# Fitting a minibinder to a peptidylprolyl isomerase

A tryptophan lies in the binding site of this peptidylprolyl isomerase from Protostomia, its broad ring surrounded by other aromatic side chains and by surface loops. Enzymes of this kind speed up rotation about the peptide bond preceding proline.

Target sequence: MGVEVETICAGDGSTFPKTGQTVSVHYTGTLTNGTKFDSSRDRGKPFKFRIGKGEVIKGWDVGVAQMSVGQRAKLTCSPDFAYGSRGHPGVIPPNATLIFDVELLGLE

The starting binder had 78 residues, with three helices and a loop between the first two.

Starting sequence: MSLEEIVEKYANAWIEYIREGGLPPKDKEAHEAFDELKRMALKEAGIEDEEEAEEVAEMMEEIVKEWYKKRLEELAAQ

This is the structural model for those sequences.
Amino acid sequence: MGVEVETICAGDGSTFPKTGQTVSVHYTGTLTNGTKFDSSRDRGKPFKFRIGKGEVIKGWDVGVAQMSVGQRAKLTCSPDFAYGSRGHPGVIPPNATLIFDVELLGLE
Amino acid sequence: MSLEEIVEKYANAWIEYIREGGLPPKDKEAHEAFDELKRMALKEAGIEDEEEAEEVAEMMEEIVKEWYKKRLEELAAQ
């Protein structure tokens, strides 16, 4: 599987994102060596995106769809579910596995 | 403009793209945006040699890496 979802804190177990819904999350992203590359928590503002529409990397479209509202989970995204061999210039190196601590705050 | 000034100009344009939300977990179109800025830098510098072109890209990336490290340190200190 290109993304592994490990629960840190359980959600409601019943309210799951549907394709096209706007989801609101907090997240902290790290490389496998522990280096943080981004965090919405550091910015103090939730991140919002439409799920299942390719607005975010595939690991998020697949992984966050498996989370219920209130859940906090560790998403481990293989490179092909993240930025692949090209990376994100200056931020994510080539062929990087990305780890996200994601909390699903709500749906709109 | 010197090569260093041109490289800095387009590295800063990439930094601006990142500031406007071109960060993980955003989609994969970032590569196309970076490639366009790279082409603009090469055109302005008059560089057609592939070896020099690769060097320009590396110079741009290094500037961005240094900025991004500092940004992460600043955010972590909040």

All structures and binding outcomes here were computed, not measured. Each design applied one or two swaps to the running best, initially the starting binder.

## W14F and P25V

The first design, combining W14F in helix 1 with P25V in the loop, was predicted to bind worse. W14 had rested against target H88 and P89, while P25 nestled among target Y27, F47, V56 and W60. Valine may have fitted that pocket less well than proline's compact ring, but no reliable pose emerged to separate the swaps.

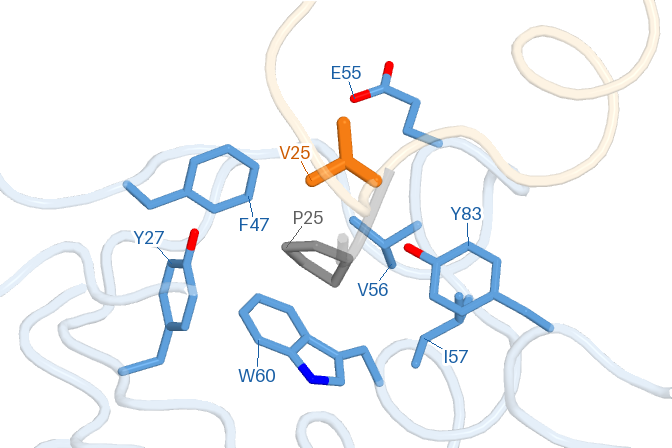
P25V, with the old side chain gray, the new one orange, and target residues including Y27, F47 and W60 blue. Here and below, any dashes link polar atoms that lie close in one sampled model; a bond that most other predictions lack is treated as absent in the text.

## P24W and E61M

Pairing P24W in the loop with E61M in helix 3 was disfavored by the calculation. P24 had been surrounded by target F37, Y83, H88, V91 and I92, and E61 had touched target P89. Tryptophan was plausibly too bulky, though the new complex was too uncertain to tell.

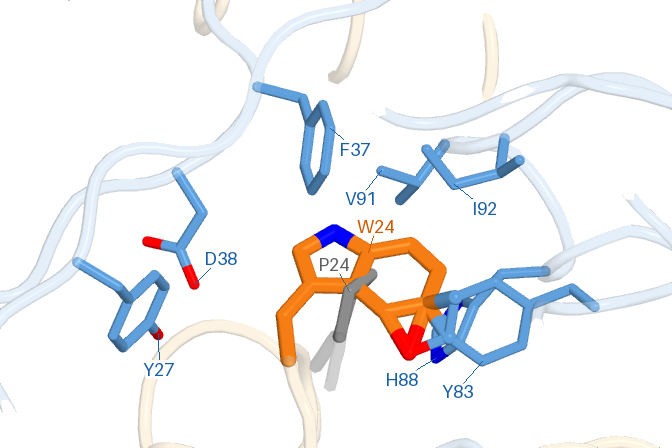
P24W among target F37, Y83, H88 and V91.

## W14F and Y68H

With W14F in helix 1 and Y68H in helix 3, predicted affinity was far higher, and this design became the running best. F14 stayed against target H88 and P89, giving up tryptophan's hydrogen bond to the latter's backbone. H68 preserved tyrosine's contacts with target F37 and V91, including a hydrogen bond to the former's backbone.

Elsewhere, binder P25 reached target F100, and binder L75 left target D42. The smaller rings may have let the loop settle better, but neither swap could be credited alone.

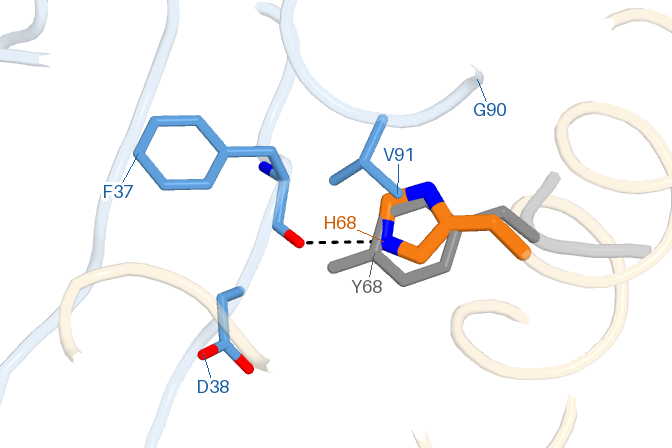
Y68H beside target F37, D38, G90 and V91.

## F14N and P25M

F14N in helix 1 plus P25M in the loop was predicted to bind far worse. The small, polar N14 lost hold of target H88 and P89. M25 kept a backbone hydrogen bond to target Y83 but none of proline's packing in the aromatic pocket. Removing a ring from both patches probably loosened the fit.

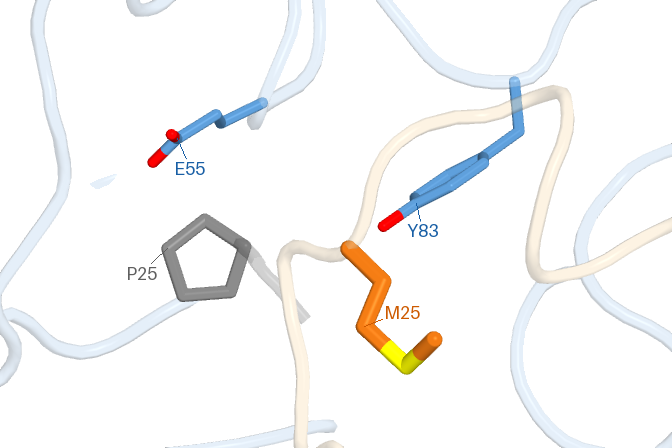
P25M near target E55 and Y83, with the old binder overlaid on the new pose.

## D27K

The loop swap D27K left predicted affinity about the same and was not kept. D27 had only grazed target Y83 and H88, whereas K27 lay against target G54 and V56 and formed a backbone hydrogen bond with target E55. Binder P24 lost its hydrogen bond to target Y27, perhaps cancelling the gain.

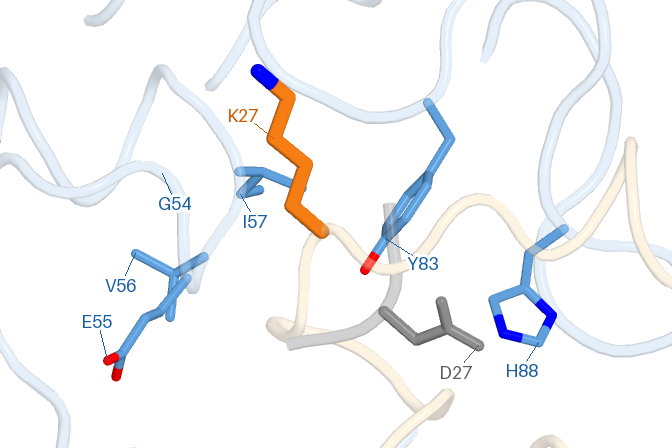
D27K with target G54, E55, V56 and H88.

## H31T and K65R

The calculation disfavored H31T in helix 2 combined with K65R in helix 3. T31 retained histidine's contact with target R86 but lost target P89, while R65 touched target G90 just as lysine had. Threonine's shorter reach was a possible cause, although it was not tested alone.

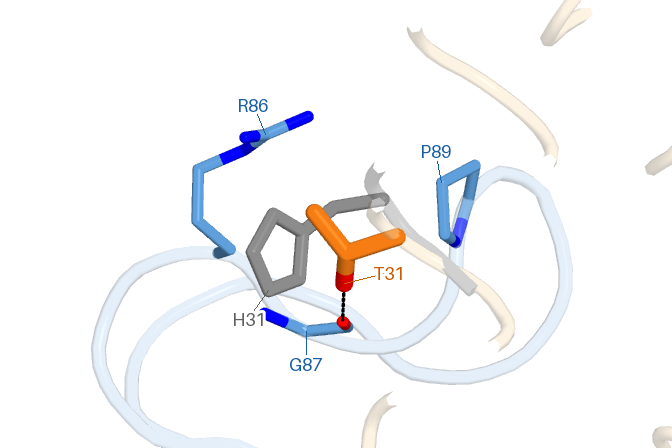
H31T beside target R86, G87 and P89.

## L72Y

Predicted affinity was far lower with L72Y in helix 3. Leucine had made a hydrophobic contact with target F37. A larger, stiffer side chain with a polar tip may not have fitted there, but the binder could not be placed confidently enough to show why.

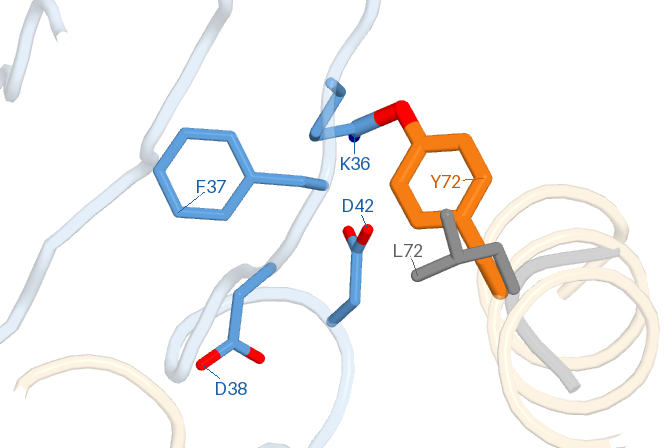
L72Y near target K36, F37, D38 and D42.

## G22P and L23P

The neighboring loop swaps G22P and L23P were favored by the calculation, and both entered the running best. P22 made no lasting contact, giving up glycine's backbone hydrogen bond to target H88. P23, however, settled against target R43 and F47, whereas leucine had only skimmed the surface.

The rest of the loop shifted too. Binder P24 lost its hydrogen bond to target Y27 and gained one to target Y83, and binder K26 bonded to the backbone of target K48. Proline restricts backbone motion, so four in a row may have held the loop in a suitable shape.

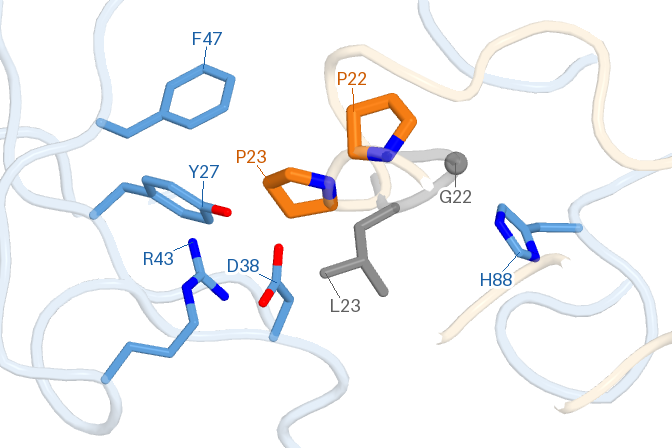
G22P and L23P with target D38, R43, F47 and H88.

## I18V and D35E

The design carrying I18V in helix 1 and D35E in helix 2 was predicted to bind far worse. The shorter V18 scarcely reached target H88, which isoleucine had leaned on. E35 kept aspartate's charge but lost its salt bridge to target R86, which paired with binder E32 instead. Side-chain length may have mattered at either position.

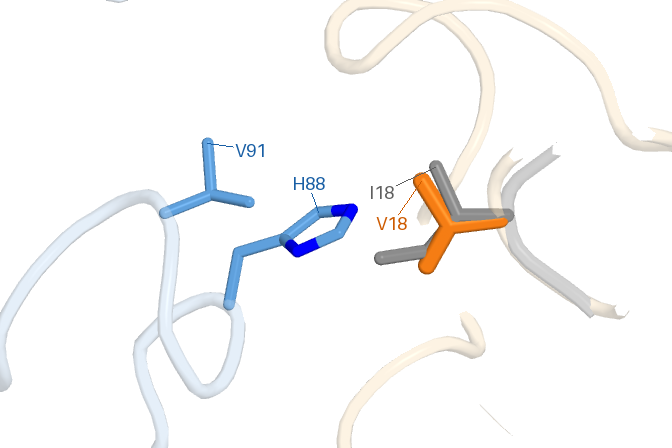
I18V beside target H88 and V91.

## E61Y and A76L

Two helix 3 swaps, E61Y and A76L, were together strongly disfavored by the calculation. E61 had met target P89, and A76 had been just within reach of target K36 and D42. Both replacements added bulk, but without a dependable pose the cause remained unclear.

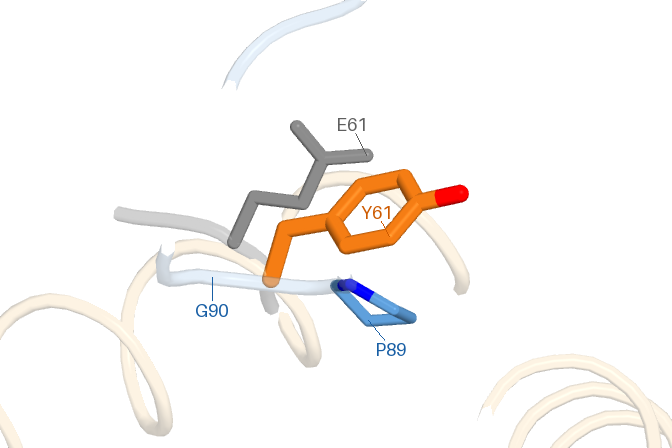
E61Y near target P89 and G90.

## I18V and P23V

Combining I18V in helix 1 with P23V in the loop gave much lower predicted affinity. V18 again all but lost target H88, and V23 touched that histidine instead of target R43 and F47. Binder K26 also lost target K48 and F49, suggesting a rearranged loop. Neither swap's share was isolated.

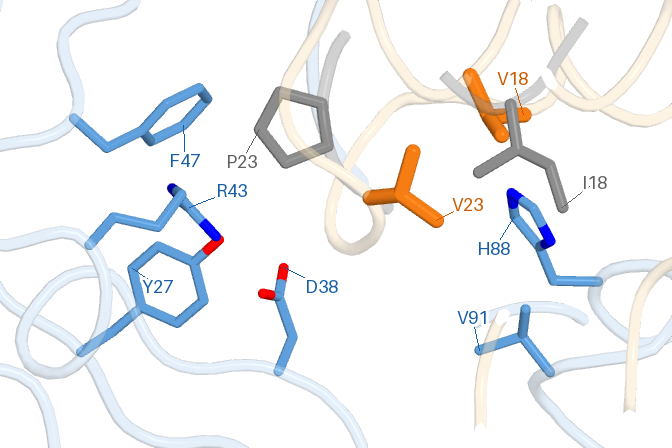
P23V and I18V with target R43, F47, H88 and V91.

## D27P and A30T

D27P in the loop with A30T in helix 2 was predicted to bind much worse. In the running best, D27 now hydrogen-bonded to target H88. Proline, lacking a polar side chain, lay against target I57 and Y83 instead, while T30 kept alanine's contact with target H88. Binder P25 lost target Y27 and F47, so the disturbance seemed to reach the pocket.

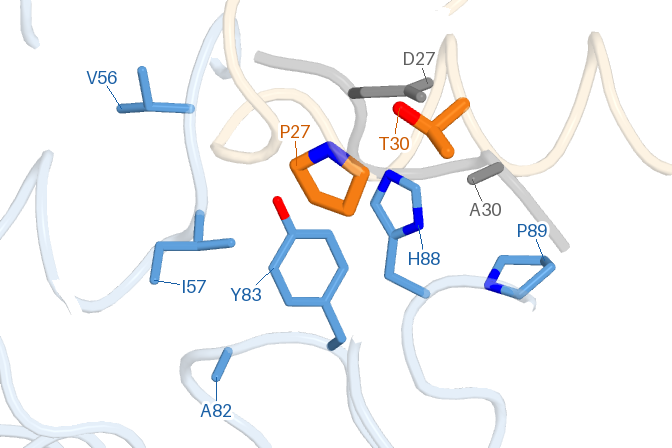
D27P and A30T with target I57, Y83 and H88.

## E61V and V64Q

The calculation strongly disfavored E61V plus V64Q, both in helix 3. V61 retained little of glutamate's contact with target P89. Q64 gained a hydrogen bond to that proline's backbone but gave up valine's packing against target G90, and binder K26 lost its bond to target K48. The new bond apparently did not repay the losses.

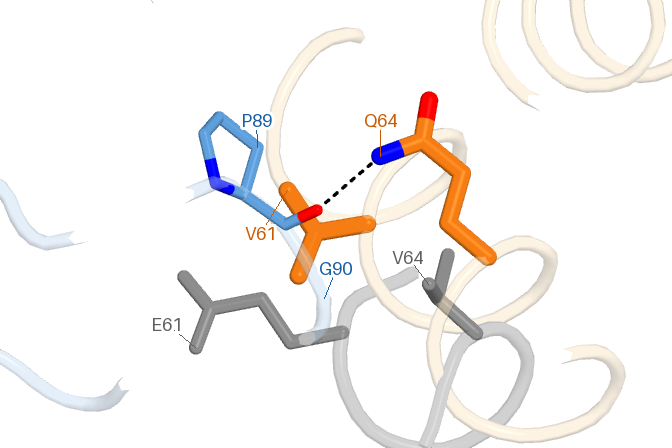
V64Q and E61V beside target P89 and G90.

## E61T

On its own, E61T in helix 3 was predicted to bind better and became the running best. Threonine gave up the contact with target P89 and only brushed target G90, so the contacts did not explain the gain. Removing a charge beside an uncharged patch may have helped. Methionine, tyrosine and valine had removed it too, but each came with a second swap that obscured its effect.

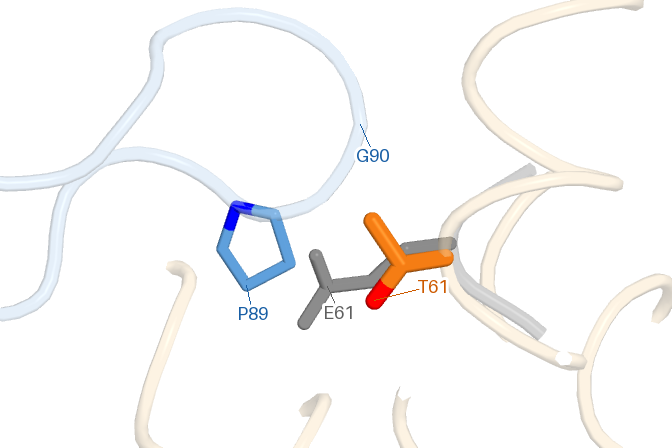
E61T near target P89 and G90.

## K26S

Predicted affinity was far lower after the loop swap K26S. Lysine had stretched along target F47 and F49 and hydrogen-bonded to the backbone of target K48. Serine, probably too short for either job, made only glancing contact with target G54 through I57. Binder P23 also lost target R43, and binder P25 lost target F47.

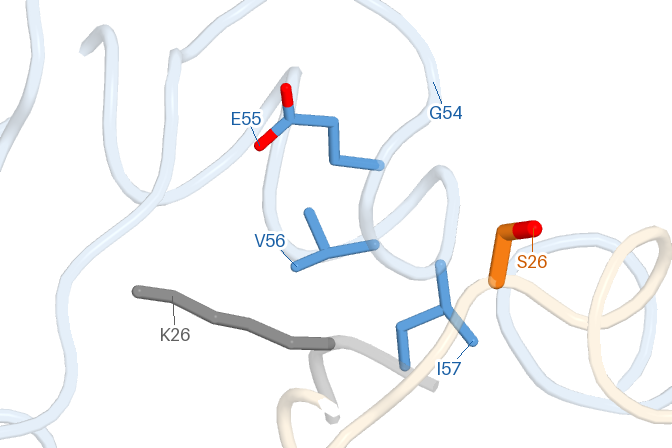
K26S near target G54, E55, V56 and I57, with the old binder overlaid on the new pose.

## D27K in the proline-rich loop

This time, D27K was predicted to bind far worse. Lysine lost aspartate's hydrogen bond to target H88 and found no firm contact in return, while binder K26 slipped from target K48 and F49. The same swap had been neutral when D27 hardly touched the target, suggesting that its cost depended on the surrounding loop.

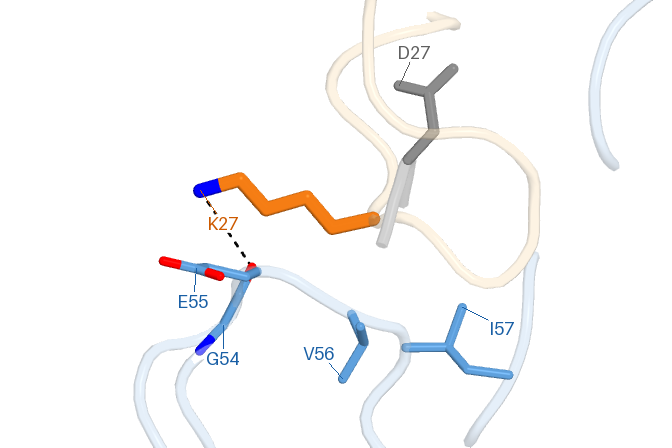
D27K near target G54, E55, V56 and I57, with the old binder superimposed on the new pose.

## What this target wants from a binder

The best design overall carried W14F, G22P, L23P, E61T and Y68H. It was predicted to bind far better than the start, with a confidently modelled interface.

Final sequence: MSLEEIVEKYANAFIEYIREGPPPPKDKEAHEAFDELKRMALKEAGIEDEEEAEEVAEMMTEIVKEWHKKRLEELAAQ

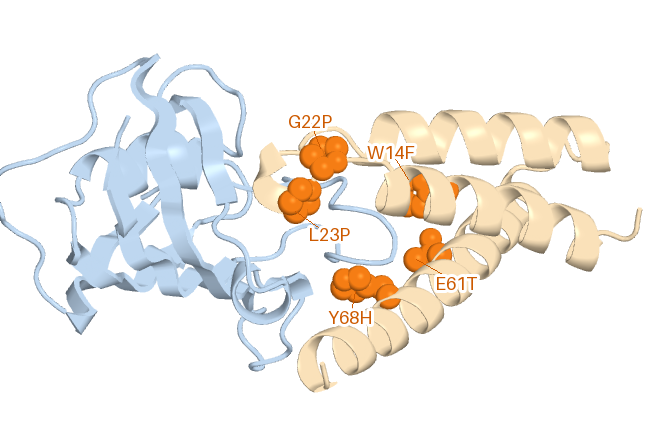
The final complex, with the target pale blue, the binder pale orange and side chains that differ from the start as orange spheres.

The predictions favored a proline-rich binder loop, with P23 against target R43 and F47, P24 against target D38, and P25 among target Y27, F47 and W60. Next to these, they favored the long K26 across target F47 and F49, and the short, acidic D27 bonded to target H88.

On the helices, the preferred design covered target H88 and P89 with F14, I18 and H31, and paired D35 with target R86. Its hydrophobic V64 met target G90, H68 and L72 met target F37, and position 61 held a small, neutral threonine.

The clearest things to avoid, each disfavored alone, were serine at binder position 26, tyrosine at 72 and, in the proline-rich loop, lysine at 27. Designs that replaced binder P23, P24 or P25, or shortened I18, also had lower predicted affinity, though that evidence came only from paired swaps.